Scientist: The target is the molybdopterin synthase sulfur carrier subunit from Pseudomonadota: MATIHYFASVREKLGLSSEQLELPSKVDTVSALVDMLIEQHDKQDGNWEGVLKTSSVLVAVNQSIAKFSSPIKDTDDIAFFPPVTGG

The starting nanobody, numbered sequentially along its chain, is: EVQLVESGGGLVQAGESLRLSCAASGSGLNPIMMGWYRQPPGKQREGVAAIYSDGSTDYAESVKGRFAISKANAKNTVYLQMNSLRPEDTAVYYCKVLAKLEYYWGQGTQVTVSS

Predicted complex (target, then binder):
Amino acid sequence: MATIHYFASVREKLGLSSEQLELPSKVDTVSALVDMLIEQHDKQDGNWEGVLKTSSVLVAVNQSIAKFSSPIKDTDDIAFFPPVTGG
Amino acid sequence: EVQLVESGGGLVQAGESLRLSCAASGSGLNPIMMGWYRQPPGKQREGVAAIYSDGSTDYAESVKGRFAISKANAKNTVYLQMNSLRPEDTAVYYCKVLAKLEYYWGQGTQVTVSS
């Protein structure tokens, strides 16, 4: 299972500090993970899409800064946090 | 426990330079991000600059071209070189580190720029 961490304003806006997920084999990049998280959480208001896609959020994989195109595995720790300029 | 020690603040005149340092200490420390925030008088704390584990950097628009962030890899120390200082840069400057799945803050160091 992968562990997803949300920090600072990302945590505040989403109302969640962490979660564990089994990743399907097709979810093999951060971008694919973001799409999965939006699909699972945004049943009502589009809040997760707004935070994860449009707010310039940064990502780290296993404590190293990464890109949304970066590969991921079902055993990874993934962290989302805001840029220094976006608060 | 992670501890952050800032230094290098002071009083300077507009157009002068200062260099801030922040030494991060703690067992097993592997920072994802080391950065600087500032709180101007009567205003909210704002981001200034960050350096990430891959060496990439990010800057607030108001400091681009004047400030440079760097780190000493083996020392877990981040530096902020502040050139061409302006009175608007007057603030308490705070070191901030993301490591061990937590944010850590320094105590802050005062920078005062007189005209």
């Amino acid at each position: 299972m992968a562990t997803i961490h949300y920090f600072a304003s990302v945590r505040e806006k989403l109302g969640l500090s962490s979660e564990q997920l089994e990743l399907p084999s097709k979810v093999d990049t951060v971008s694919a993970l973001v799409d999965m998280l939006i699909e699972q959480h945004d049943k009502q208001d589009g809040n997760w899409e707004g935070v994860l896609k449009t707010s310039s959020v940064l990502v780290a994989v296993n404590q190293s800064i990464a890109k949304f195109s970066s590969p991921i595995k079902d055993t990874d720790d993934i962290a989302f946090f805001p840029p220094v300029t976006g608060g | 426990e992670v501890q952050l020690v800032e230094s290098g603040g002071g009083l300077v005149q507009a157009g002068e330079s200062l260099r801030l340092s922040c030494a991060a200490s703690g067992s097993g420390l592997n920072p994802i991000m080391m950065g600087w925030y500032r709180q101007p008088p009567g205003k909210q704390r704002e981001g200034v600059a960050a350096i990430y584990s891959d060496g990439s950097t990010d800057y607030a628009e108001s400091v681009k071209g004047r400030f440079a962030i760097s780190k000493a890899n083996a020392k877990n120390t981040v530096y902020l070189q502040m050139n061409s200082l302006r009175p608007e840069d007057t603030a308490v400057y705070y070191c901030k580190v993301l490591a061990k799945l937590e944010y850590y803050w320094g105590q802050g160091t005062q920078v005062t720029v007189s005209s």

All structures and binding changes here are computed predictions, unconfirmed by measurement.

What does Tyr52Phe/Asp58Tyr do in the binder's CDR2?

Colleague: Tyr52 rests against target Leu58 and Ile65, and Asp58 against target Val84. The pair is predicted to bind worse, so the starting design remains our reference, the best so far. Phe52 adds target Phe81 and Val84, and Tyr58 adds target Thr85, while binder Leu98 loses target Phe7. The added contacts don't explain the decline, and neither mutation is isolated.

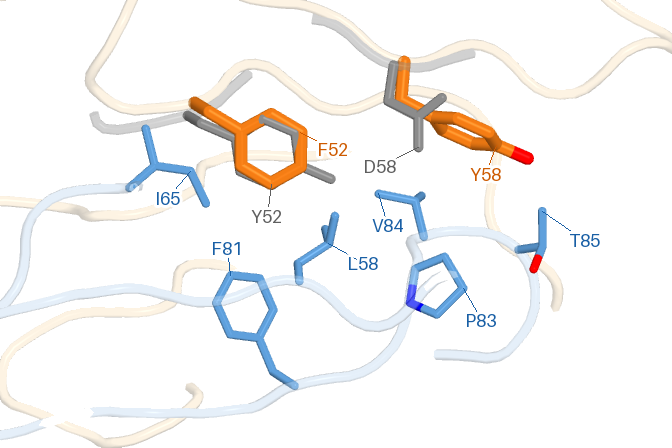
Tyr52Phe/Asp58Tyr near target Leu58, Ile65 and Val84, with old side chains gray, new ones orange and target residues blue. Here and below, any dashes link polar atoms that lie close in one sampled model; the description keeps to bonds found in a majority of the models.

Scientist: What about Tyr59His?

Colleague: Tyr59, in CDR2, only grazes target Thr85. Predicted binding is about the same, and the reference stays. Histidine makes equally faint contact, suggesting that this position contributes little directly.

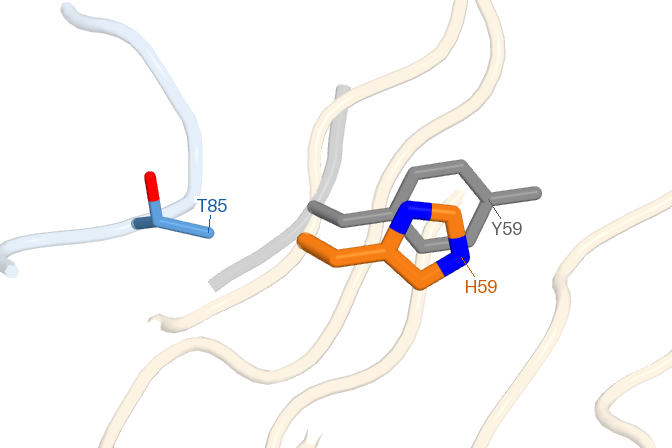
Tyr59His beside target Thr85.

Scientist: And Asn30Ser/Asp58Tyr?

Colleague: Asn30 in CDR1 brushes target Gln63, while Asp58 sits against target Val84. This variant is predicted to bind worse. Ser30 still brushes Gln63, but Tyr58 hardly reaches Val84. Both steps containing Asp58Tyr lose ground, which casts suspicion on the bulky ring without isolating it.

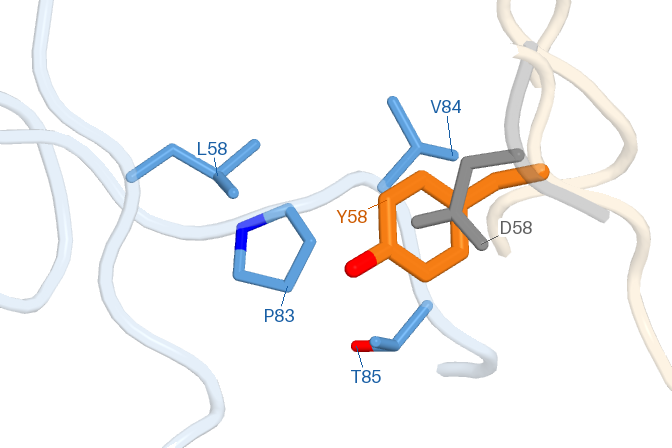
Asp58Tyr with target Leu58, Pro83, Val84 and Thr85.

Scientist: How does Ala50Ser/Tyr52Gly fare?

Colleague: In CDR2, Ala50 contacts target Val84, and Tyr52 covers target Leu58 and Ile65. The prediction is worse binding, with no reliable placement on the target. Removing a ring and adding a hydroxyl may both weaken nonpolar packing, but their effects can't be separated.

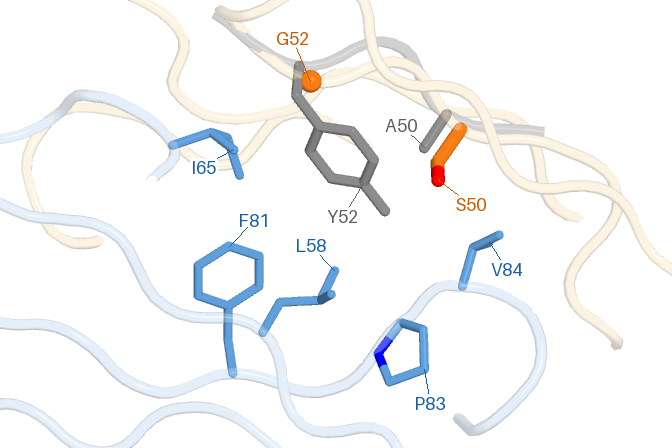
Ala50Ser/Tyr52Gly with target Leu58, Ile65, Phe81 and Val84.

Scientist: What happens with Ile32Asn?

Colleague: Ile32 in CDR1 nestles among target Ala60, Gln63 and Phe81. The mutant is predicted to bind far worse. Its position on the target is uncertain, but an amide is plausibly a poor substitute for a branched hydrocarbon against that partly nonpolar surface.

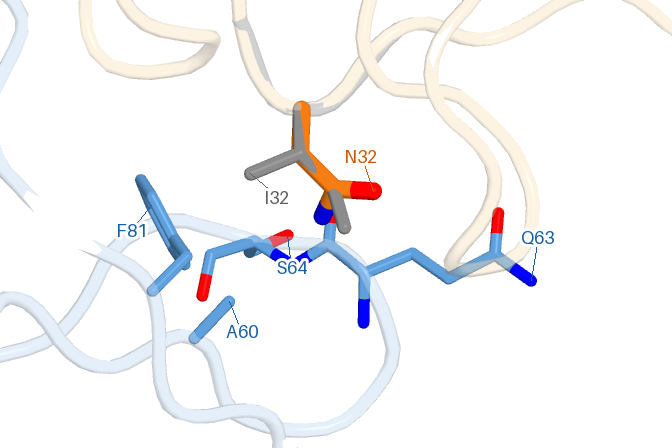
Ile32Asn, laid onto the earlier design's pose, with target Ala60, Gln63, Ser64 and Phe81.

Scientist: And Ser56Thr?

Colleague: Ser56 in CDR2 has no lasting contact with the target. Binding is predicted to be essentially unchanged, so serine stays. Threonine finds no steady partner either, which probably explains why its extra methyl matters so little.

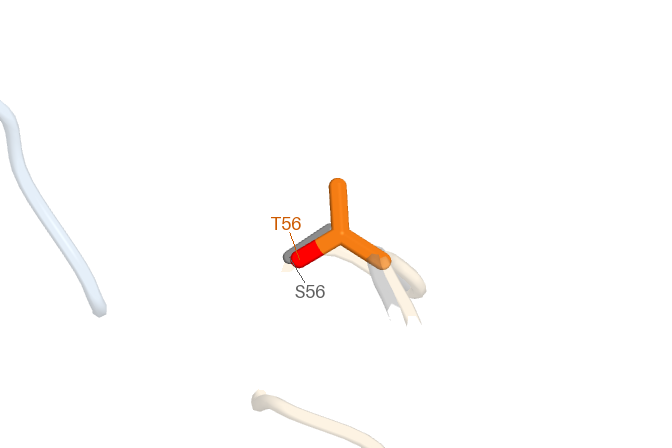
Ser56Thr, with no target residue near enough to draw.

Scientist: What does Tyr59His/Leu98Trp do?

Colleague: Tyr59 skims target Thr85, and Leu98 in CDR3 lies against target Phe7 and Phe81. The combination is predicted to bind worse and yields no dependable bound structure. Since Tyr59His alone is neutral, Leu98Trp is the likely cause, perhaps because tryptophan crowds the two target rings.

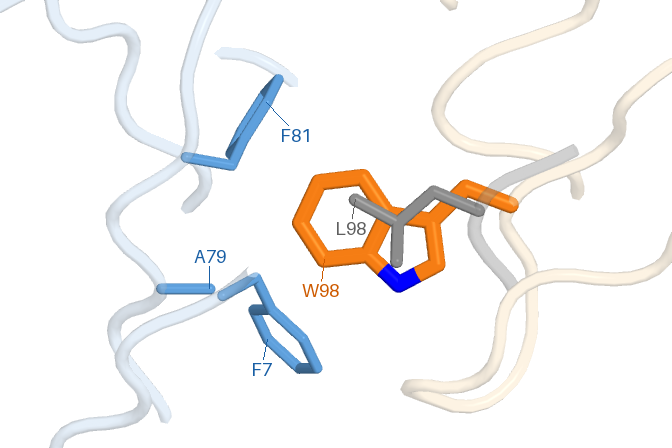
Leu98Trp with target Phe7, Ala79 and Phe81.

Scientist: How about Ser53Ala?

Colleague: Ser53 in CDR2 hydrogen-bonds to the backbone of target Ile65. With alanine, the nanobody is predicted to bind worse. Only a glancing contact with Ile65 remains, so the missing hydroxyl and its bond probably account for the loss.

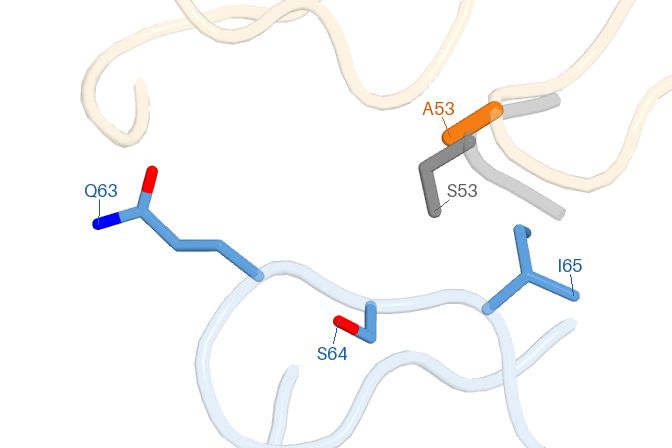
Ser53Ala with target Gln63, Ser64 and Ile65.

Scientist: And Asp58Glu?

Colleague: Asp58 leans on target Val84. This mutant is predicted to bind better and replaces the starting design as the reference. Glu58 lies along target Pro83, Val84 and Thr85, hydrogen-bonding to the backbone of the latter two and to Thr85's side chain. Elsewhere, binder Met33 gains target Val84, while binder Leu98 loses target Phe7. The extra methylene apparently lets the carboxylate reach donors that aspartate cannot.

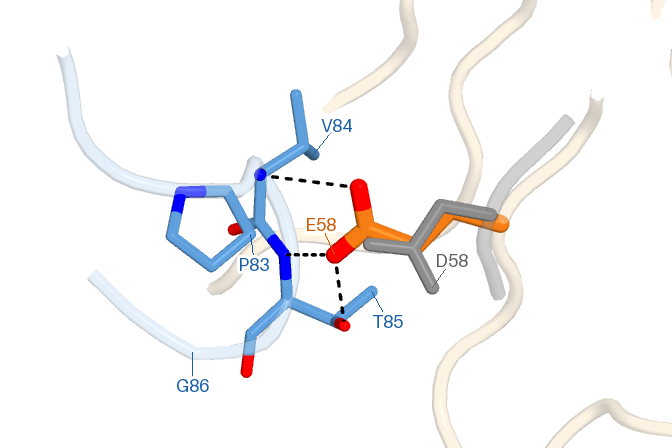
Asp58Glu with target Pro83, Val84, Thr85 and Gly86.

Scientist: With Glu58 in place, what does Ser53His do?

Colleague: Ser53 still bonds to the backbone of target Ile65. Histidine there is predicted to bind worse. It lightly touches target Gln63, Ser64 and Ile65 without making that bond. As with alanine, losing a well-placed hydroxyl seems to be the cost.

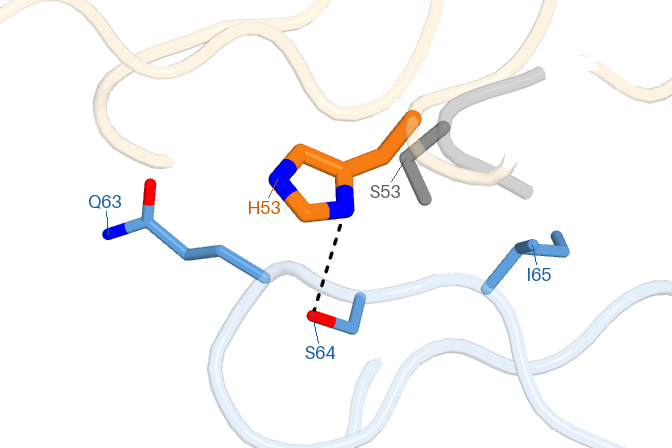
Ser53His with target Gln63, Ser64 and Ile65.

Scientist: What about Gly55Asp/Tyr59Met?

Colleague: Gly55 in CDR2 has no consistent target partner, and Tyr59 just reaches target Thr85. The pair is predicted to bind better, so both mutations join the reference. Asp55 also lacks a steady partner, Met59 only grazes Thr85, and binder Glu58 loses its packing against that threonine. The contacts don't explain the gain, and neither mutation can take sole credit.

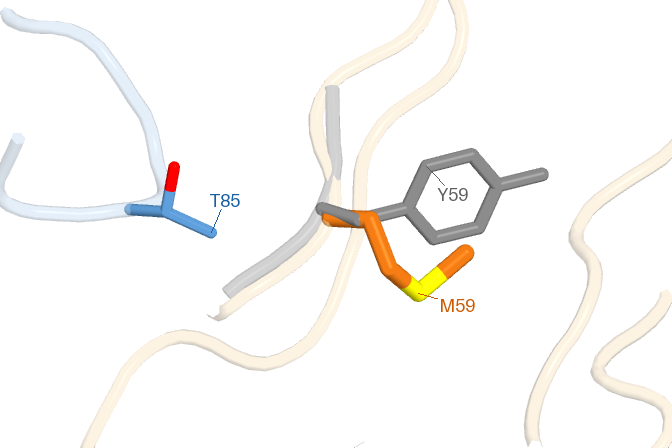
Tyr59Met beside target Thr85.

Scientist: How does Met59Tyr/Tyr103Phe compare?

Colleague: Met59 brushes target Thr85, and Tyr103 in CDR3 rests on target Phe7. Far worse binding is predicted. Tyr59 stays marginal, Phe103 touches target Phe7 and Phe81, and binder Glu58 regains its packing on Thr85. However, binder Met33 loses target Val84, and binder Leu101 loses target Phe7. Those losses may matter, but the reversion at 59 can't be separated from removing the hydroxyl at 103.

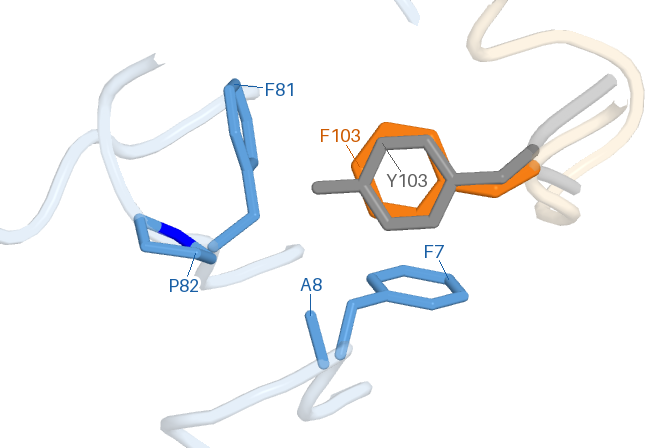
Tyr103Phe with target Phe7, Ala8, Phe81 and Pro82.

Scientist: And Asp54Tyr?

Colleague: Asp54 in CDR2 sits against target Ile65. The variant is predicted to bind worse. Tyr54 contacts target Ser64 instead, suggesting that the large ring doesn't fit where aspartate does.

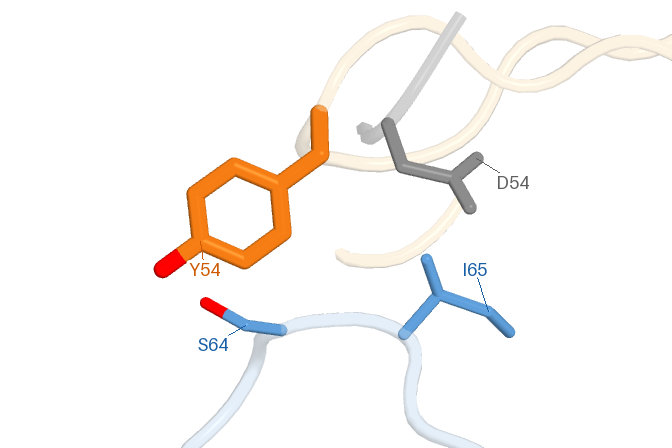
Asp54Tyr with target Ser64 and Ile65.

Scientist: What comes of Ile32Thr?

Colleague: In the reference, Ile32 touches target Ala60, Gln63, Ile65 and Phe81. The threonine version is predicted to bind better and becomes the reference. Thr32 keeps contact with Gln63 and Phe81 and hydrogen-bonds to Gln63's backbone, while binder Leu101 also gains Gln63. Given the asparagine result, polarity alone seems insufficient. Threonine probably suits the site because it keeps isoleucine's beta-branched shape while adding a hydroxyl.

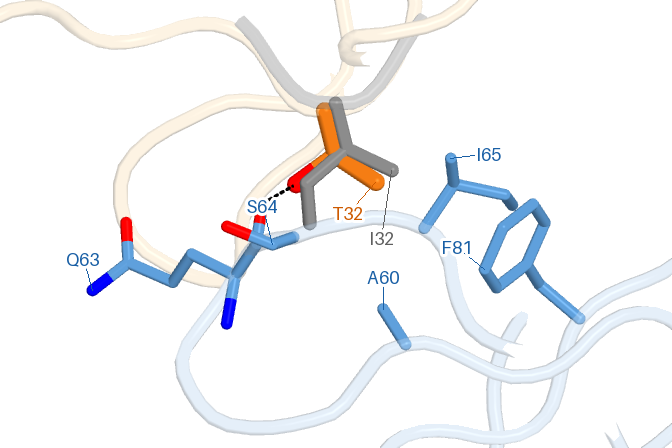
Ile32Thr with target Ala60, Gln63, Ile65 and Phe81.

Scientist: On that reference, what does Tyr52Phe/Tyr103Trp do?

Colleague: Tyr52 now covers target Leu58, Ile65 and Phe81, and Tyr103 meets target Phe7. This design is predicted to bind far worse, with no trustworthy arrangement of the complex. A lost hydroxyl or an oversized ring could be responsible. Every step changing either tyrosine fares worse, but none changes one alone.

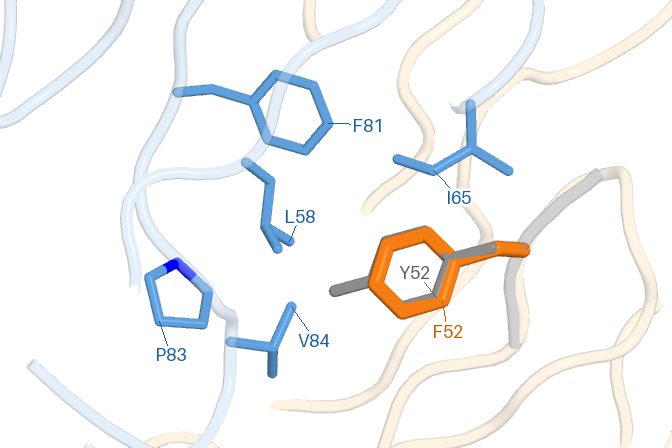
Tyr52Phe with target Leu58, Ile65, Phe81 and Val84.

Scientist: And Leu101Glu?

Colleague: Leu101 in CDR3 lies against target His5 and Gln63. With glutamate, the design is predicted to bind far worse, and the reference stands. The new contacts are uncertain, but placing a charge where leucine packs probably costs hydration without enough compensation.

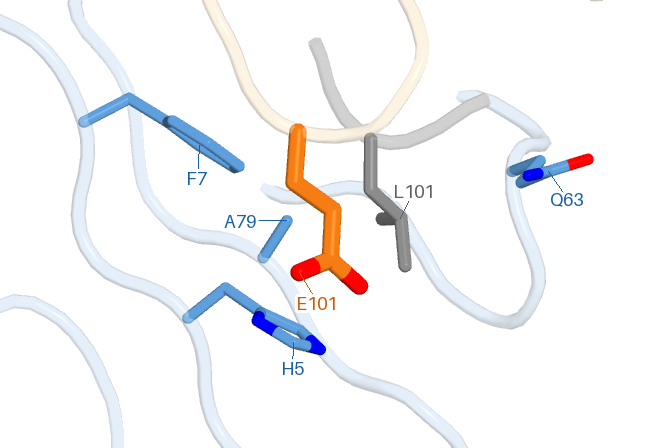
Leu101Glu with target His5, Phe7, Gln63 and Ala79.

Scientist: Which design is best overall?

Colleague: The one carrying Ile32Thr/Gly55Asp/Asp58Glu/Tyr59Met, which has a confidently modelled interface and is predicted to bind far better than the start: EVQLVESGGGLVQAGESLRLSCAASGSGLNPTMMGWYRQPPGKQREGVAAIYSDDSTEMAESVKGRFAISKANAKNTVYLQMNSLRPEDTAVYYCKVLAKLEYYWGQGTQVTVSS

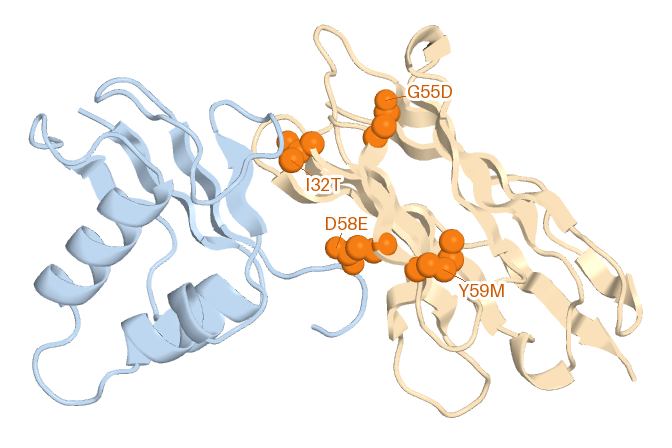
The whole final complex, with the target pale blue, the binder pale orange and side chains that differ from the start as orange spheres.

Scientist: What does this target want from a binder?

Colleague: The predictions favor nonpolar packing on its strand residues Phe7, Leu58 and Phe81, together with hydrogen bonds to its loop backbones. For those bonds, the binder does best with small, branched Thr32 at target Gln63, the hydroxyl of Ser53 at target Ile65, and the long carboxylate of Glu58 at target Val84 and Thr85.

For packing, they favor keeping the binder's leucines at 98 and 101 and, less certainly, its tyrosines at 52 and 103, while its Met33, Tyr37 and Ala50 surround target Val84. Binder Asp55 and Met59 are supported only as a pair. The predictions argue against an amide at binder position 32, losing the hydroxyl at 53, tyrosine at 54, glutamate at 101 and, probably, bulky rings at 58 and 98.